The patch of target that this binder covers is mostly one face of a helix, rich in tyrosines and acids, together with neighboring strands that offer leucines, a tyrosine and a serine. The target is an AsnC family transcriptional regulator from Rhizobium, and the sequence shown may be only one of its domains. The binder is a nanobody, a single antibody domain that reaches its target chiefly through three loops, CDR1, CDR2 and CDR3. Residues are counted straight along each chain as shown, not by an antibody numbering scheme.

Target sequence: MKPIFVQLQCAPGRTYEVADAIYQTELVSELYSTSGEYDLLLKVYIKDEQDIGIFINDNIAKIPGIVRSLTTLTFQAF

Starting binder: DVQLVESGGGLVQPGGSLRLSCAASGDTSRIRLNGWYRQAPGKQRELVATITIDGSTRYADSVKGRFTISRDNAKNTVYLQMNSLRPEDTAVYYCNALVLLPDERFRLYWGQGTLVTVSS

Modelled complex:
């Protein structure tokens, strides 16, 4: 398994609802509030063979209140 | 830390009403959202209602028009008014609180639950 990072931009006033919904998936190891263009930062562990696009669409993108997402892949920690 | 205690559950006839309370204690100043969830025997826990710090509410379709979530900030207490109760509303009801910690990490806290039984 390897970590990926997902940033979410949420519709105005919906950040906390999205954060609660993210927790209900039971897929997220860490969830942060962030400043700037995005509102949330998720740390998610995925299986090495998992198609990341399918994972995001099936588990994250369907949550009401998400405007856009940015997924950052990881290869190796320093 | 935040502690949550639900109360107000019980036995009620179909068509009746109950009001659940969720009293919060501890460091409640950083709660950003409160929610009510329920779990019937053998089923997954499901969302019932949420209320955010700014007062916005959301409801599951199955309870819209029958249930109302509200919050009394002076008492640090969240309520769920349940009207027109049906047997399918029978469940253990849990409240939660989403807290934004000073280091910008979220944390979710749960109560122990209160049983609601709707039966003739």
């Amino acid at each position: 398994m390897k970590p990926i990072f997902v940033q979410l931009q949420c519709a105005p006033g919906r950040t906390y609802e999205v954060a609660d919904a993210i927790y209900q998936t039971e897929l997220v190891s860490e969830l942060y509030s962030t400043s700037g263009e995005y509102d949330l930062l998720l740390k998610v562990y995925i299986k090495d063979e998992q198609d990341i696009g399918i994972f995001i669409n099936d588990n994250i993108a369907k949550i009401p209140g998400i405007v856009r997402s940015l997924t950052t892949l990881t290869f190796q920690a320093f | 830390d935040v502690q949550l205690v639900e109360s107000g559950g019980g036995l009620v006839q179909p068509g009746g009403s109950l009001r659940l309370s969720c009293a919060a204690s501890g460091d409640t100043s950083r709660i950003r959202l409160n929610g009510w969830y329920r779990q019937a025997p053998g089923k997954q826990r499901e969302l019932v209602a949420t209320i955010t710090i700014d007062g916005s509410t959301r409801y599951a379709d199955s309870v819209k028009g029958r249930f109302t979530i509200s919050r009394d900030n002076a008492k640090n207490t969240v309520y769920l008014q349940m009207n027109s109760l049906r047997p399918e509303d029978t469940a253990v009801y849990y409240c939660n609180a989403l807290v934004l910690l000073p280091d910008e990490r979220f944390r979710l806290y749960w109560g122990q639950g209160t049983l609601v039984t709707v039966s003739s």

On the target, the helical part of the patch comprises Arg14, Tyr16, Glu17, Ala19, Asp20, Tyr23 and Gln24; the strands add Leu31, Tyr32, Ser33 and Leu40. The binder meets the helix with CDR1, CDR2 and part of CDR3, and CDR3 also runs alongside the strands. Two framework residues help: Tyr37 hydrogen-bonds to target Asp20 and Gln24, and Trp110 rests against Gln24.

All the structures and binding effects described here are computed, not measured. Each trial makes one or more swaps in the current lead, the best design so far, and a variant replaces the lead only if it is predicted to bind better.

Binder Phe106, in CDR3, lies against target Tyr16, Ala19, Tyr23, Leu31, Tyr32, Ser33 and Leu40, and its backbone hydrogen-bonds to Tyr23 and to the backbone of Leu31. Is binding impaired by p.Phe106Arg? Yes, the prediction is a severe impairment, and the starting design stays the current lead. The model finds no placement of the variant that can be trusted, so its new contacts can't be read. The likely reason is that a long, charged side chain is a poor replacement for an aromatic ring among so many greasy neighbors.

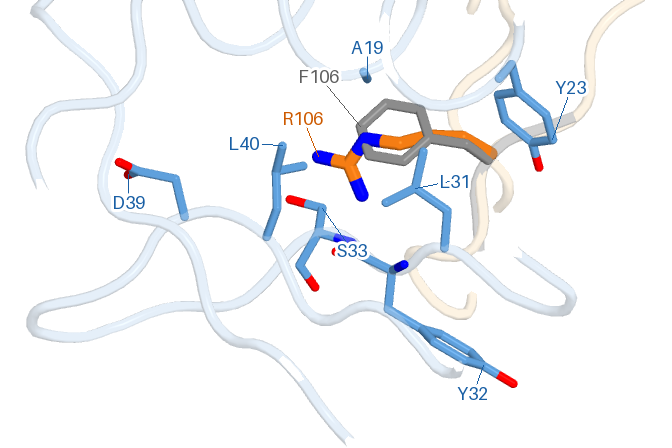
Close-up of p.Phe106Arg, with the variant laid onto the earlier design's pose: old side chain gray, new one orange, and target residues, including Tyr23, Leu31, Tyr32 and Leu40, blue. Only one of the repeated predictions is pictured each time, with dashes for its possible hydrogen bonds; a bond that most other predictions lack is treated as absent in the text.

Two CDR3 residues change together next. Binder Leu100 sits against target Ser33, while Arg107 only grazes Tyr23. Is the binder carrying p.Leu100Lys and p.Arg107Ser a worse binder than the current lead? Yes, it is predicted to bind far worse, so the lead is unchanged. Lys100 finds no lasting partner on the target. Ser107 does gain a side-chain hydrogen bond to the backbone of target Ser69, but the whole binder is now modelled in a different position. One plausible factor is the loss of a greasy side chain at 100, though the pair can't show which swap matters more.

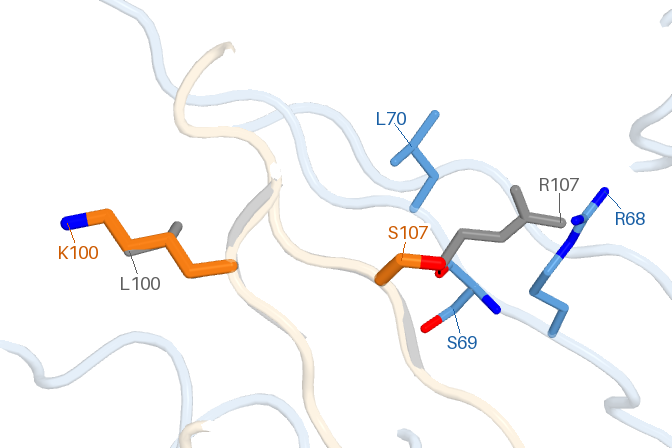
Close-up of p.Leu100Lys and p.Arg107Ser, with the old binder laid onto the new pose, near target Arg68, Ser69 and Leu70.

Binder Leu33, in CDR1, nestles against target Tyr16, Glu17 and Asp20; Leu100 is again against Ser33. Compare the variant with p.Leu33Arg and p.Leu100Ile with the current lead: which is predicted to bind the target more tightly? The current lead, by a wide margin, and it stays in place. The variant has no dependable modelled position, so neither new residue's contacts can be described. Arginine is much larger than leucine and may not fit where Leu33 was, but with two swaps made at once that remains a guess.

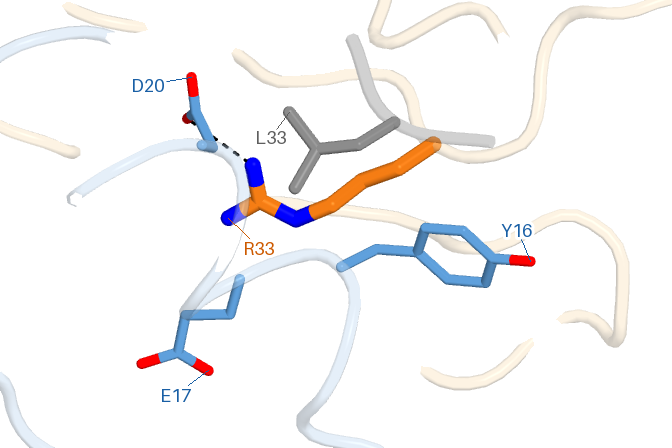
Close-up of p.Leu33Arg beside target Tyr16, Glu17 and Asp20.

Binder Ser56, in CDR2, has no lasting contact with the target. Glu104, in CDR3, pairs with target Ser33, backbone to backbone. Is this binder improved by p.Ser56Thr together with p.Glu104Gly? It appears so: binding is predicted to be better, and the variant, with both swaps, becomes the current lead. The contacts hardly change. Thr56 brushes target Glu17, and Gly104 keeps the backbone pairing with Ser33. Removing a negative charge at 104 may help, but the two swaps aren't separated here, and the contacts alone don't explain the gain.

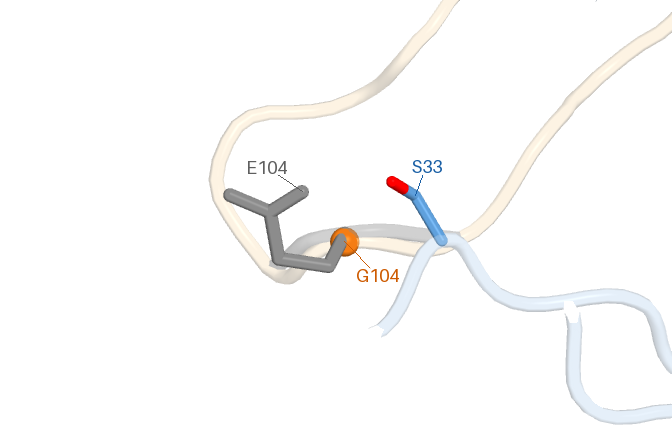
Close-up of p.Glu104Gly beside target Ser33.

Binder Arg30, in CDR1, has no steady contact with the target. Could p.Arg30Ser weaken the interaction? Unlikely; predicted binding stays about the same, and the current lead is kept. Ser30 has no steady contact either. A position this far from the target probably has little direct say in binding, even when a large charged side chain gives way to a small neutral one.

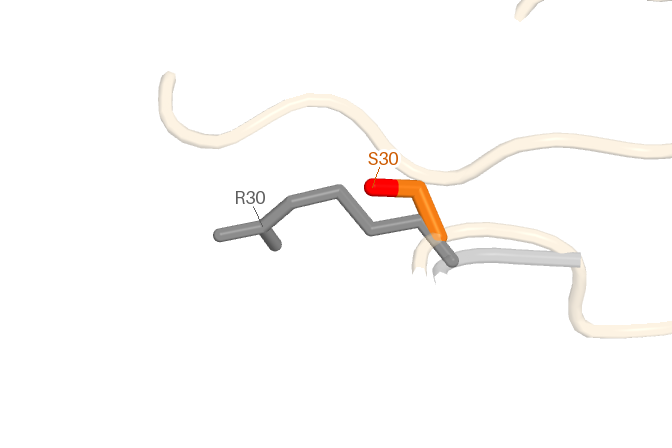
Close-up of p.Arg30Ser, where no target residue is close enough to be drawn.

Binder Gly104 now holds the backbone pairing with target Ser33 that Glu104 held before it. Is p.Gly104Gln a good idea or a bad idea for binding? Neither, really; predicted binding holds steady, and the lead keeps its glycine. Gln104 makes the same backbone-to-backbone hydrogen bond, and its side chain adds no listed contact. Since the contact belongs to the main chain, a neutral side chain here probably makes little difference.

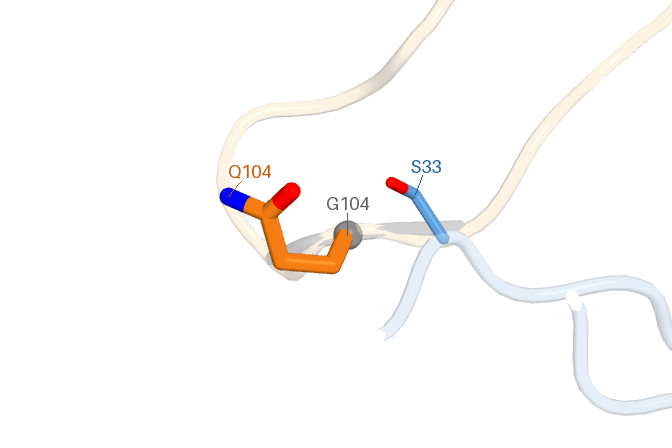
Close-up of p.Gly104Gln beside target Ser33.

Binder Leu100, the CDR3 residue resting on target Ser33, is now swapped alone. Is binding impaired by p.Leu100Phe? Yes, the predicted loss is large, and the lead is unchanged. Phe100 still rests on Ser33, so that contact can't be the whole story. Elsewhere in the loop, Phe106 no longer lies against target Tyr23. The bulkier aromatic ring probably fits less well than leucine, at some cost to the rest of CDR3.

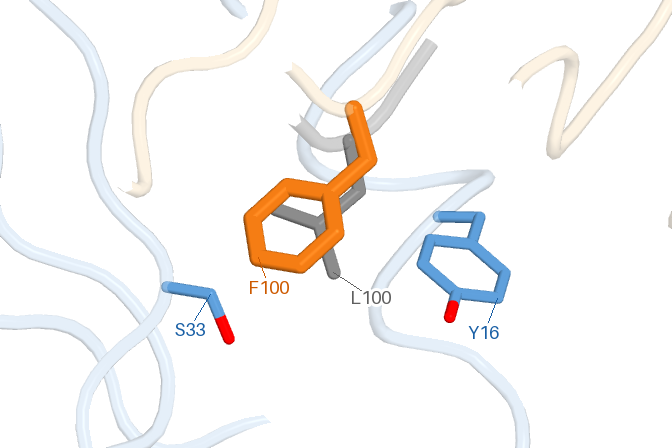
Close-up of p.Leu100Phe near target Tyr16 and Ser33.

Binder Arg58, in CDR2, forms a salt bridge with target Glu17 and lies along both Glu17 and Arg14, although its positive charge is close to that of Arg14. Is the binder with p.Arg58Phe a worse binder than the current lead? Yes, it is predicted to bind worse, and the lead stands. Phe58 makes only slight contact with Glu17, and Phe106 again loses its packing against Tyr23. The simplest inference is that an uncharged ring can't replace the salt bridge to Glu17.

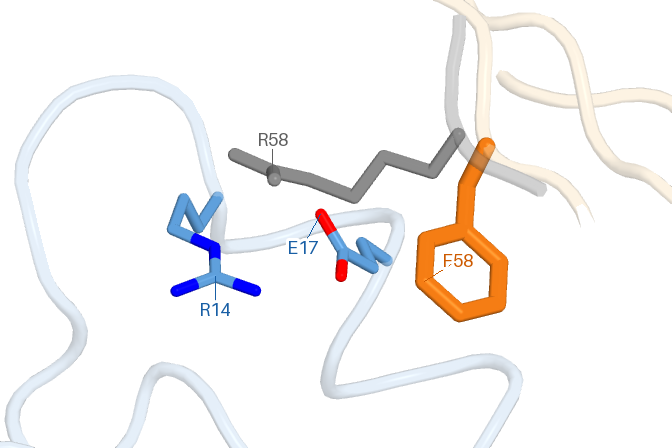
Close-up of p.Arg58Phe beside target Arg14 and Glu17.

Two CDR2 residues change in the next trial. Binder Thr52 has only a light touch on target Glu17, and Arg58 has the salt bridge and packing just described. Compare the variant with p.Thr52Arg and p.Arg58Leu with the current lead: which is predicted to bind more tightly? The current lead, by a large margin. Arg52 lies against Glu17, and its side chain hydrogen-bonds to the backbone of target Gly13, while Leu58 merely skims Arg14. The variant still has an arginine near Glu17, but no salt bridge is modelled. Its loss probably contributes, though the share owed to Arg52 is unknown.

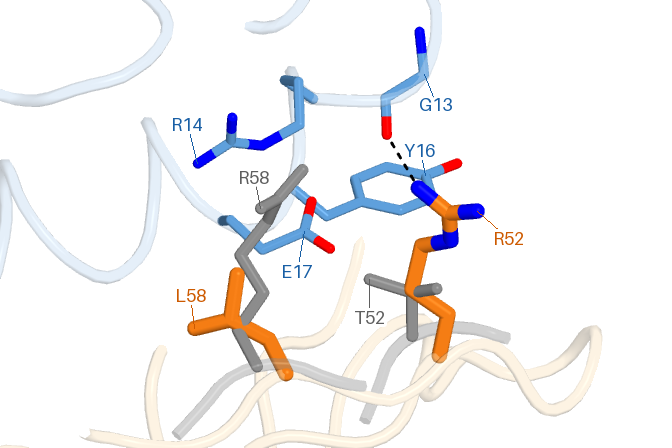
Close-up of p.Thr52Arg and p.Arg58Leu near target Gly13, Arg14, Tyr16 and Glu17.

Binder Leu100 still rests on target Ser33. Is this binder improved by p.Leu100Ile on its own? It appears not; predicted binding worsens, and leucine stays in the lead. Ile100 makes only glancing contact with Tyr16 and Ser33. Isoleucine is as greasy as leucine and the same size but branches differently, so the shape of the side chain probably matters here as well as its character.

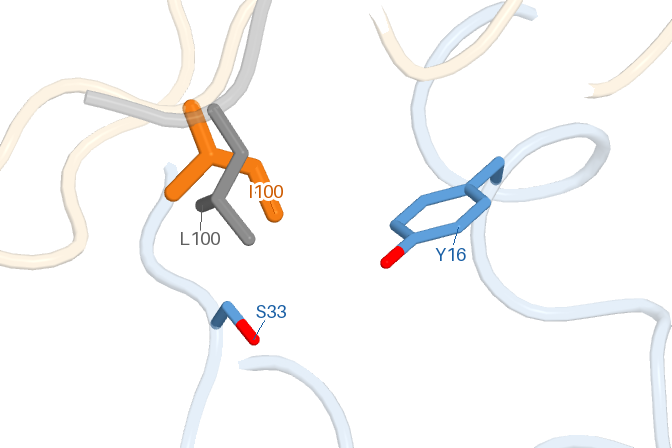
Close-up of p.Leu100Ile near target Tyr16 and Ser33.

In the next pair, both binder residues meet target Ser33: Leu100 through its side chain, Gly104 through its backbone. Could p.Leu100Asn with p.Gly104Thr weaken the interaction with the target? Yes, it likely does; the variant is predicted to bind worse, and the lead is kept. Asn100 has only a faint contact with Ser33. Thr104 keeps the backbone pairing, and its side chain both lies against Ser33 and hydrogen-bonds to that residue's backbone. Those extra contacts evidently don't rescue the design in the prediction. Putting a polar side chain where leucine was may be part of the cost, but the pair doesn't settle it.

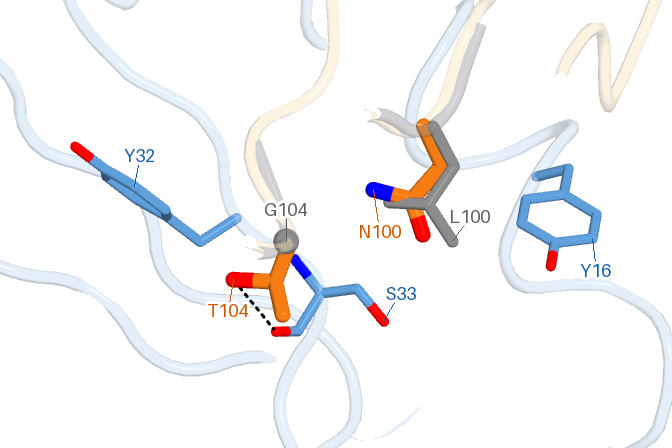
Close-up of p.Leu100Asn and p.Gly104Thr near target Tyr16, Tyr32 and Ser33.

Binder Thr56, in CDR2, just reaches target Glu17, and Gly104 has its backbone pairing with Ser33. Are p.Thr56Phe and p.Gly104Ile together a good idea or a bad idea for binding? A bad idea; predicted binding drops sharply, and neither swap is carried forward. Phe56 has no steady contact with the target. Ile104 keeps the backbone pairing, while nearby Arg58 no longer lies against Arg14. Both swaps add greasy bulk, which may be unwelcome at one site or both, but the listed contacts don't account for so large a drop.

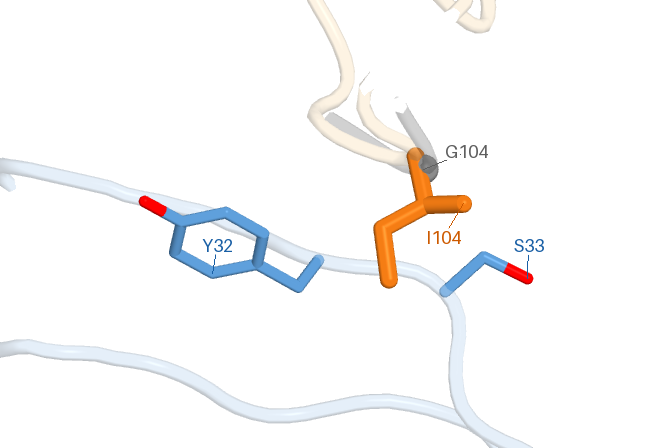
Close-up of p.Gly104Ile near target Tyr32 and Ser33.

Binder Arg32, in CDR1, lies against target Tyr16. Is binding impaired by p.Arg32Asp? Yes, severely, according to the prediction, and the lead keeps its arginine. No modelled position for the variant is reliable enough to describe its contacts. The swap replaces a positive charge with a negative one, and this side of the target carries the acids Glu17 and Asp20, so repulsion is a reasonable suspicion.

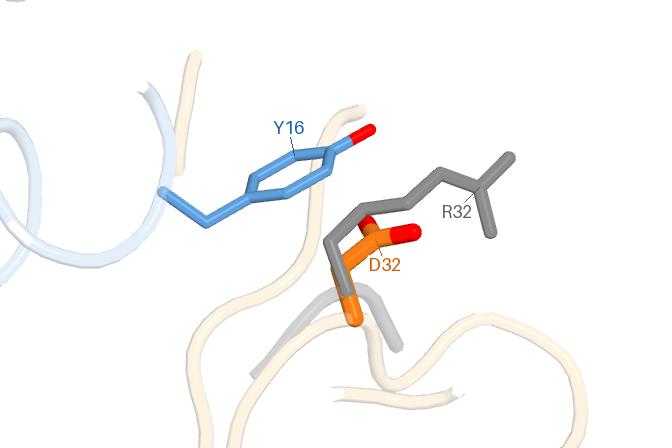
Close-up of p.Arg32Asp beside target Tyr16.

Arg32 changes again, this time alongside Arg58, which has the salt bridge to target Glu17. Is the binder with p.Arg32His and p.Arg58Lys a worse binder than the current lead? Yes, it is predicted to bind far worse, and the lead stands. Yet most contacts survive. His32 still lies against Tyr16, and Lys58 keeps both its salt bridge and its packing with Glu17, losing only the packing against Arg14. The contacts don't explain the size of the drop, nor can it be assigned to either swap.

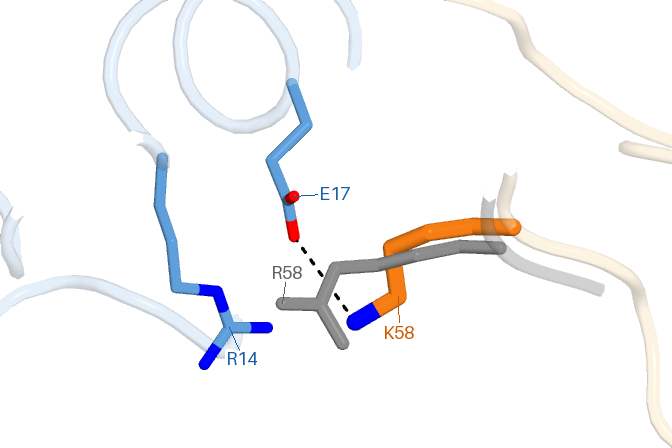
Close-up of p.Arg58Lys beside target Arg14 and Glu17.

Now take Arg32, against target Tyr16, by itself. Compare the p.Arg32Lys variant with the current lead: which is predicted to bind more tightly? Neither; they look about equal, and the lead is kept. Lys32 still lies against Tyr16. Arg58 loses its packing against target Arg14, apparently without much penalty. Keeping a long, positively charged side chain at 32 is probably enough to preserve what arginine does there.

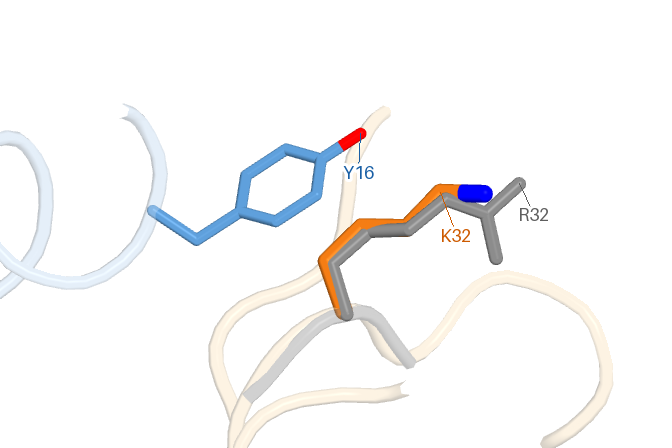
Close-up of p.Arg32Lys beside target Tyr16.

Binder Leu98, in CDR3, is lodged against target Tyr16 and Tyr23, and Leu100 rests on Ser33. Is this binder improved by p.Leu98Thr with p.Leu100Ala? It appears not; binding is predicted to worsen greatly, and both leucines stay in the lead. The variant can't be placed with any certainty, so its contacts remain unknown. Both new side chains are smaller and offer less greasy surface, a likely handicap, though the pair doesn't show how the cost is divided.

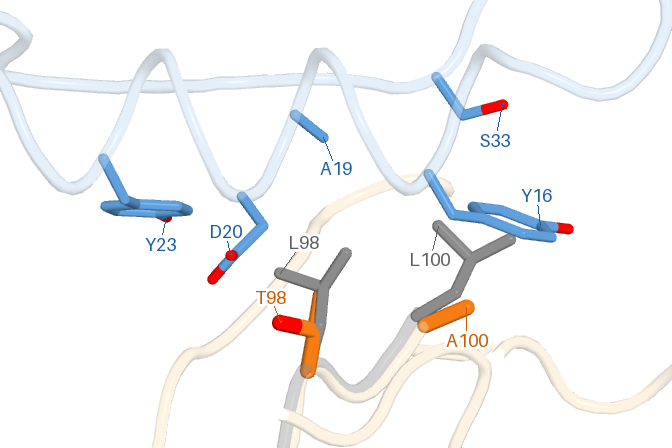
Close-up of p.Leu98Thr and p.Leu100Ala, with the variant laid onto the earlier design's pose, near target Tyr16, Ala19, Asp20, Tyr23 and Ser33.

The next pair joins CDR2 to CDR3. Binder Arg58 has its salt bridge to target Glu17, and Leu108 lies against Tyr23. Could p.Arg58Lys with p.Leu108Phe weaken the interaction with the target? Yes, very likely; the predicted loss is large, and the lead is unchanged. Lys58 again keeps the salt bridge but not the packing against Arg14. Phe108 lies against both Asp20 and Tyr23, while Leu98 and Phe106 lose their packing against Tyr23 and Phe106 also loses its backbone hydrogen bond there. The larger ring at 108 may crowd out its CDR3 neighbors, but Lys58 could share the blame.

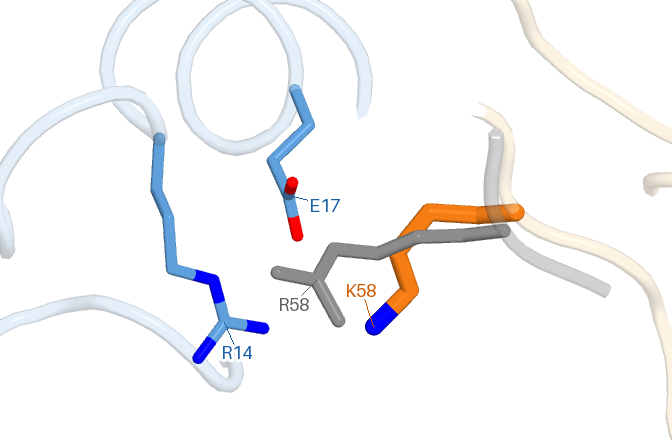
Close-up of p.Arg58Lys beside target Arg14 and Glu17.

Binder Arg32 lies against target Tyr16, and Leu98 against Tyr16 and Tyr23. Are p.Arg32Leu and p.Leu98Ile together a good idea or a bad idea for binding? A bad idea; predicted binding falls a long way, and the lead stays as it is. No trustworthy position emerges for the variant, so its contacts can't be compared. Residue 32 loses its positive charge and residue 98 changes shape; either could matter, and nothing here separates them.

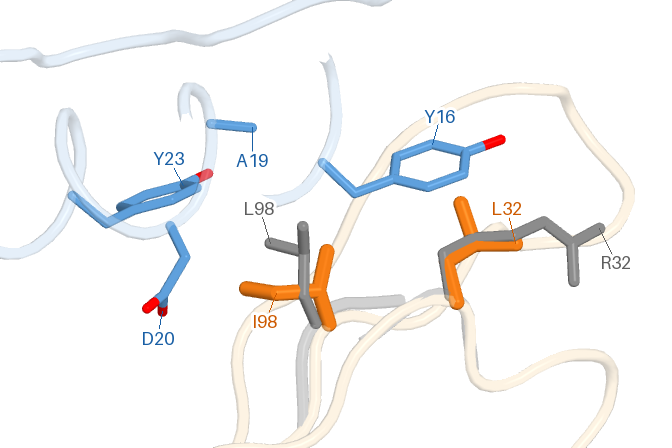
Close-up of p.Arg32Leu and p.Leu98Ile, with the variant laid onto the earlier design's pose, near target Tyr16, Ala19, Asp20 and Tyr23.

Binder Leu108, in CDR3, lies against target Tyr23. Is binding impaired by p.Leu108Gly? Not at all; it is predicted to be enhanced, and the variant becomes the current lead. Gly108 now hydrogen-bonds to Tyr23 through its backbone. Leu98 gives up Tyr16 but gains packing against Ala19 and Asp20, while Phe106 loses both its packing and its backbone hydrogen bond with Tyr23. Removing the side chain at 108 probably gives the loop room to settle into this new arrangement.

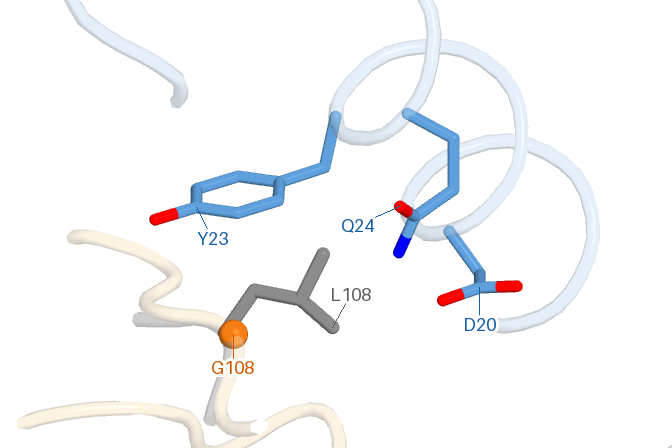
Close-up of p.Leu108Gly near target Asp20, Tyr23 and Gln24.

That variant is the overall best design. It differs from the starting binder by p.Ser56Thr, p.Glu104Gly and p.Leu108Gly, and is predicted to bind far better than the start.

Final binder: DVQLVESGGGLVQPGGSLRLSCAASGDTSRIRLNGWYRQAPGKQRELVATITIDGTTRYADSVKGRFTISRDNAKNTVYLQMNSLRPEDTAVYYCNALVLLPDGRFRGYWGQGTLVTVSS

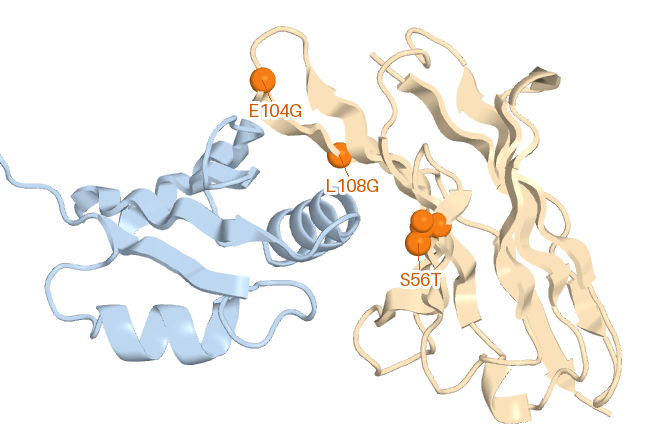
The whole final complex, with the target pale blue, the binder pale orange, and the side chains that differ from the start shown as orange spheres.

What, then, does this target want from a binder? The predictions favor a greasy CDR3 core. Phe106 covers the hydrophobic ground between helix and strands, and arginine in its place is predicted to be very costly. Its contacts with target Tyr23 seem less essential, since the best design does without them. At position 100 the predictions favor leucine specifically: phenylalanine and isoleucine each do worse alone, and every pair that changes this residue also loses. Leu98 and Leu33 look like greasy anchors too, but they were changed only in pairs, so the evidence there is weaker.

Around the target's acids, the predictions favor positive charge. Arg58 pairs with Glu17, and phenylalanine in its place is predicted to do worse. Lysine at 58 can keep the salt bridge, but it appears only in losing pairs, so arginine is the safer choice. At 32, arginine and lysine look interchangeable, whereas aspartate is predicted to be very harmful.

Other positions seem to ask for restraint. At 104 the backbone pairing with Ser33 survives every swap, and glycine and glutamine look equivalent; isoleucine and threonine appear only in losing pairs. At 108 the predictions favor glycine over leucine, and phenylalanine appears only in a losing pair, which hints that bulk is best avoided there. Threonine at 56 arrived together with Gly104, so its own value is unknown. Arg30 appears free to change, at least to serine.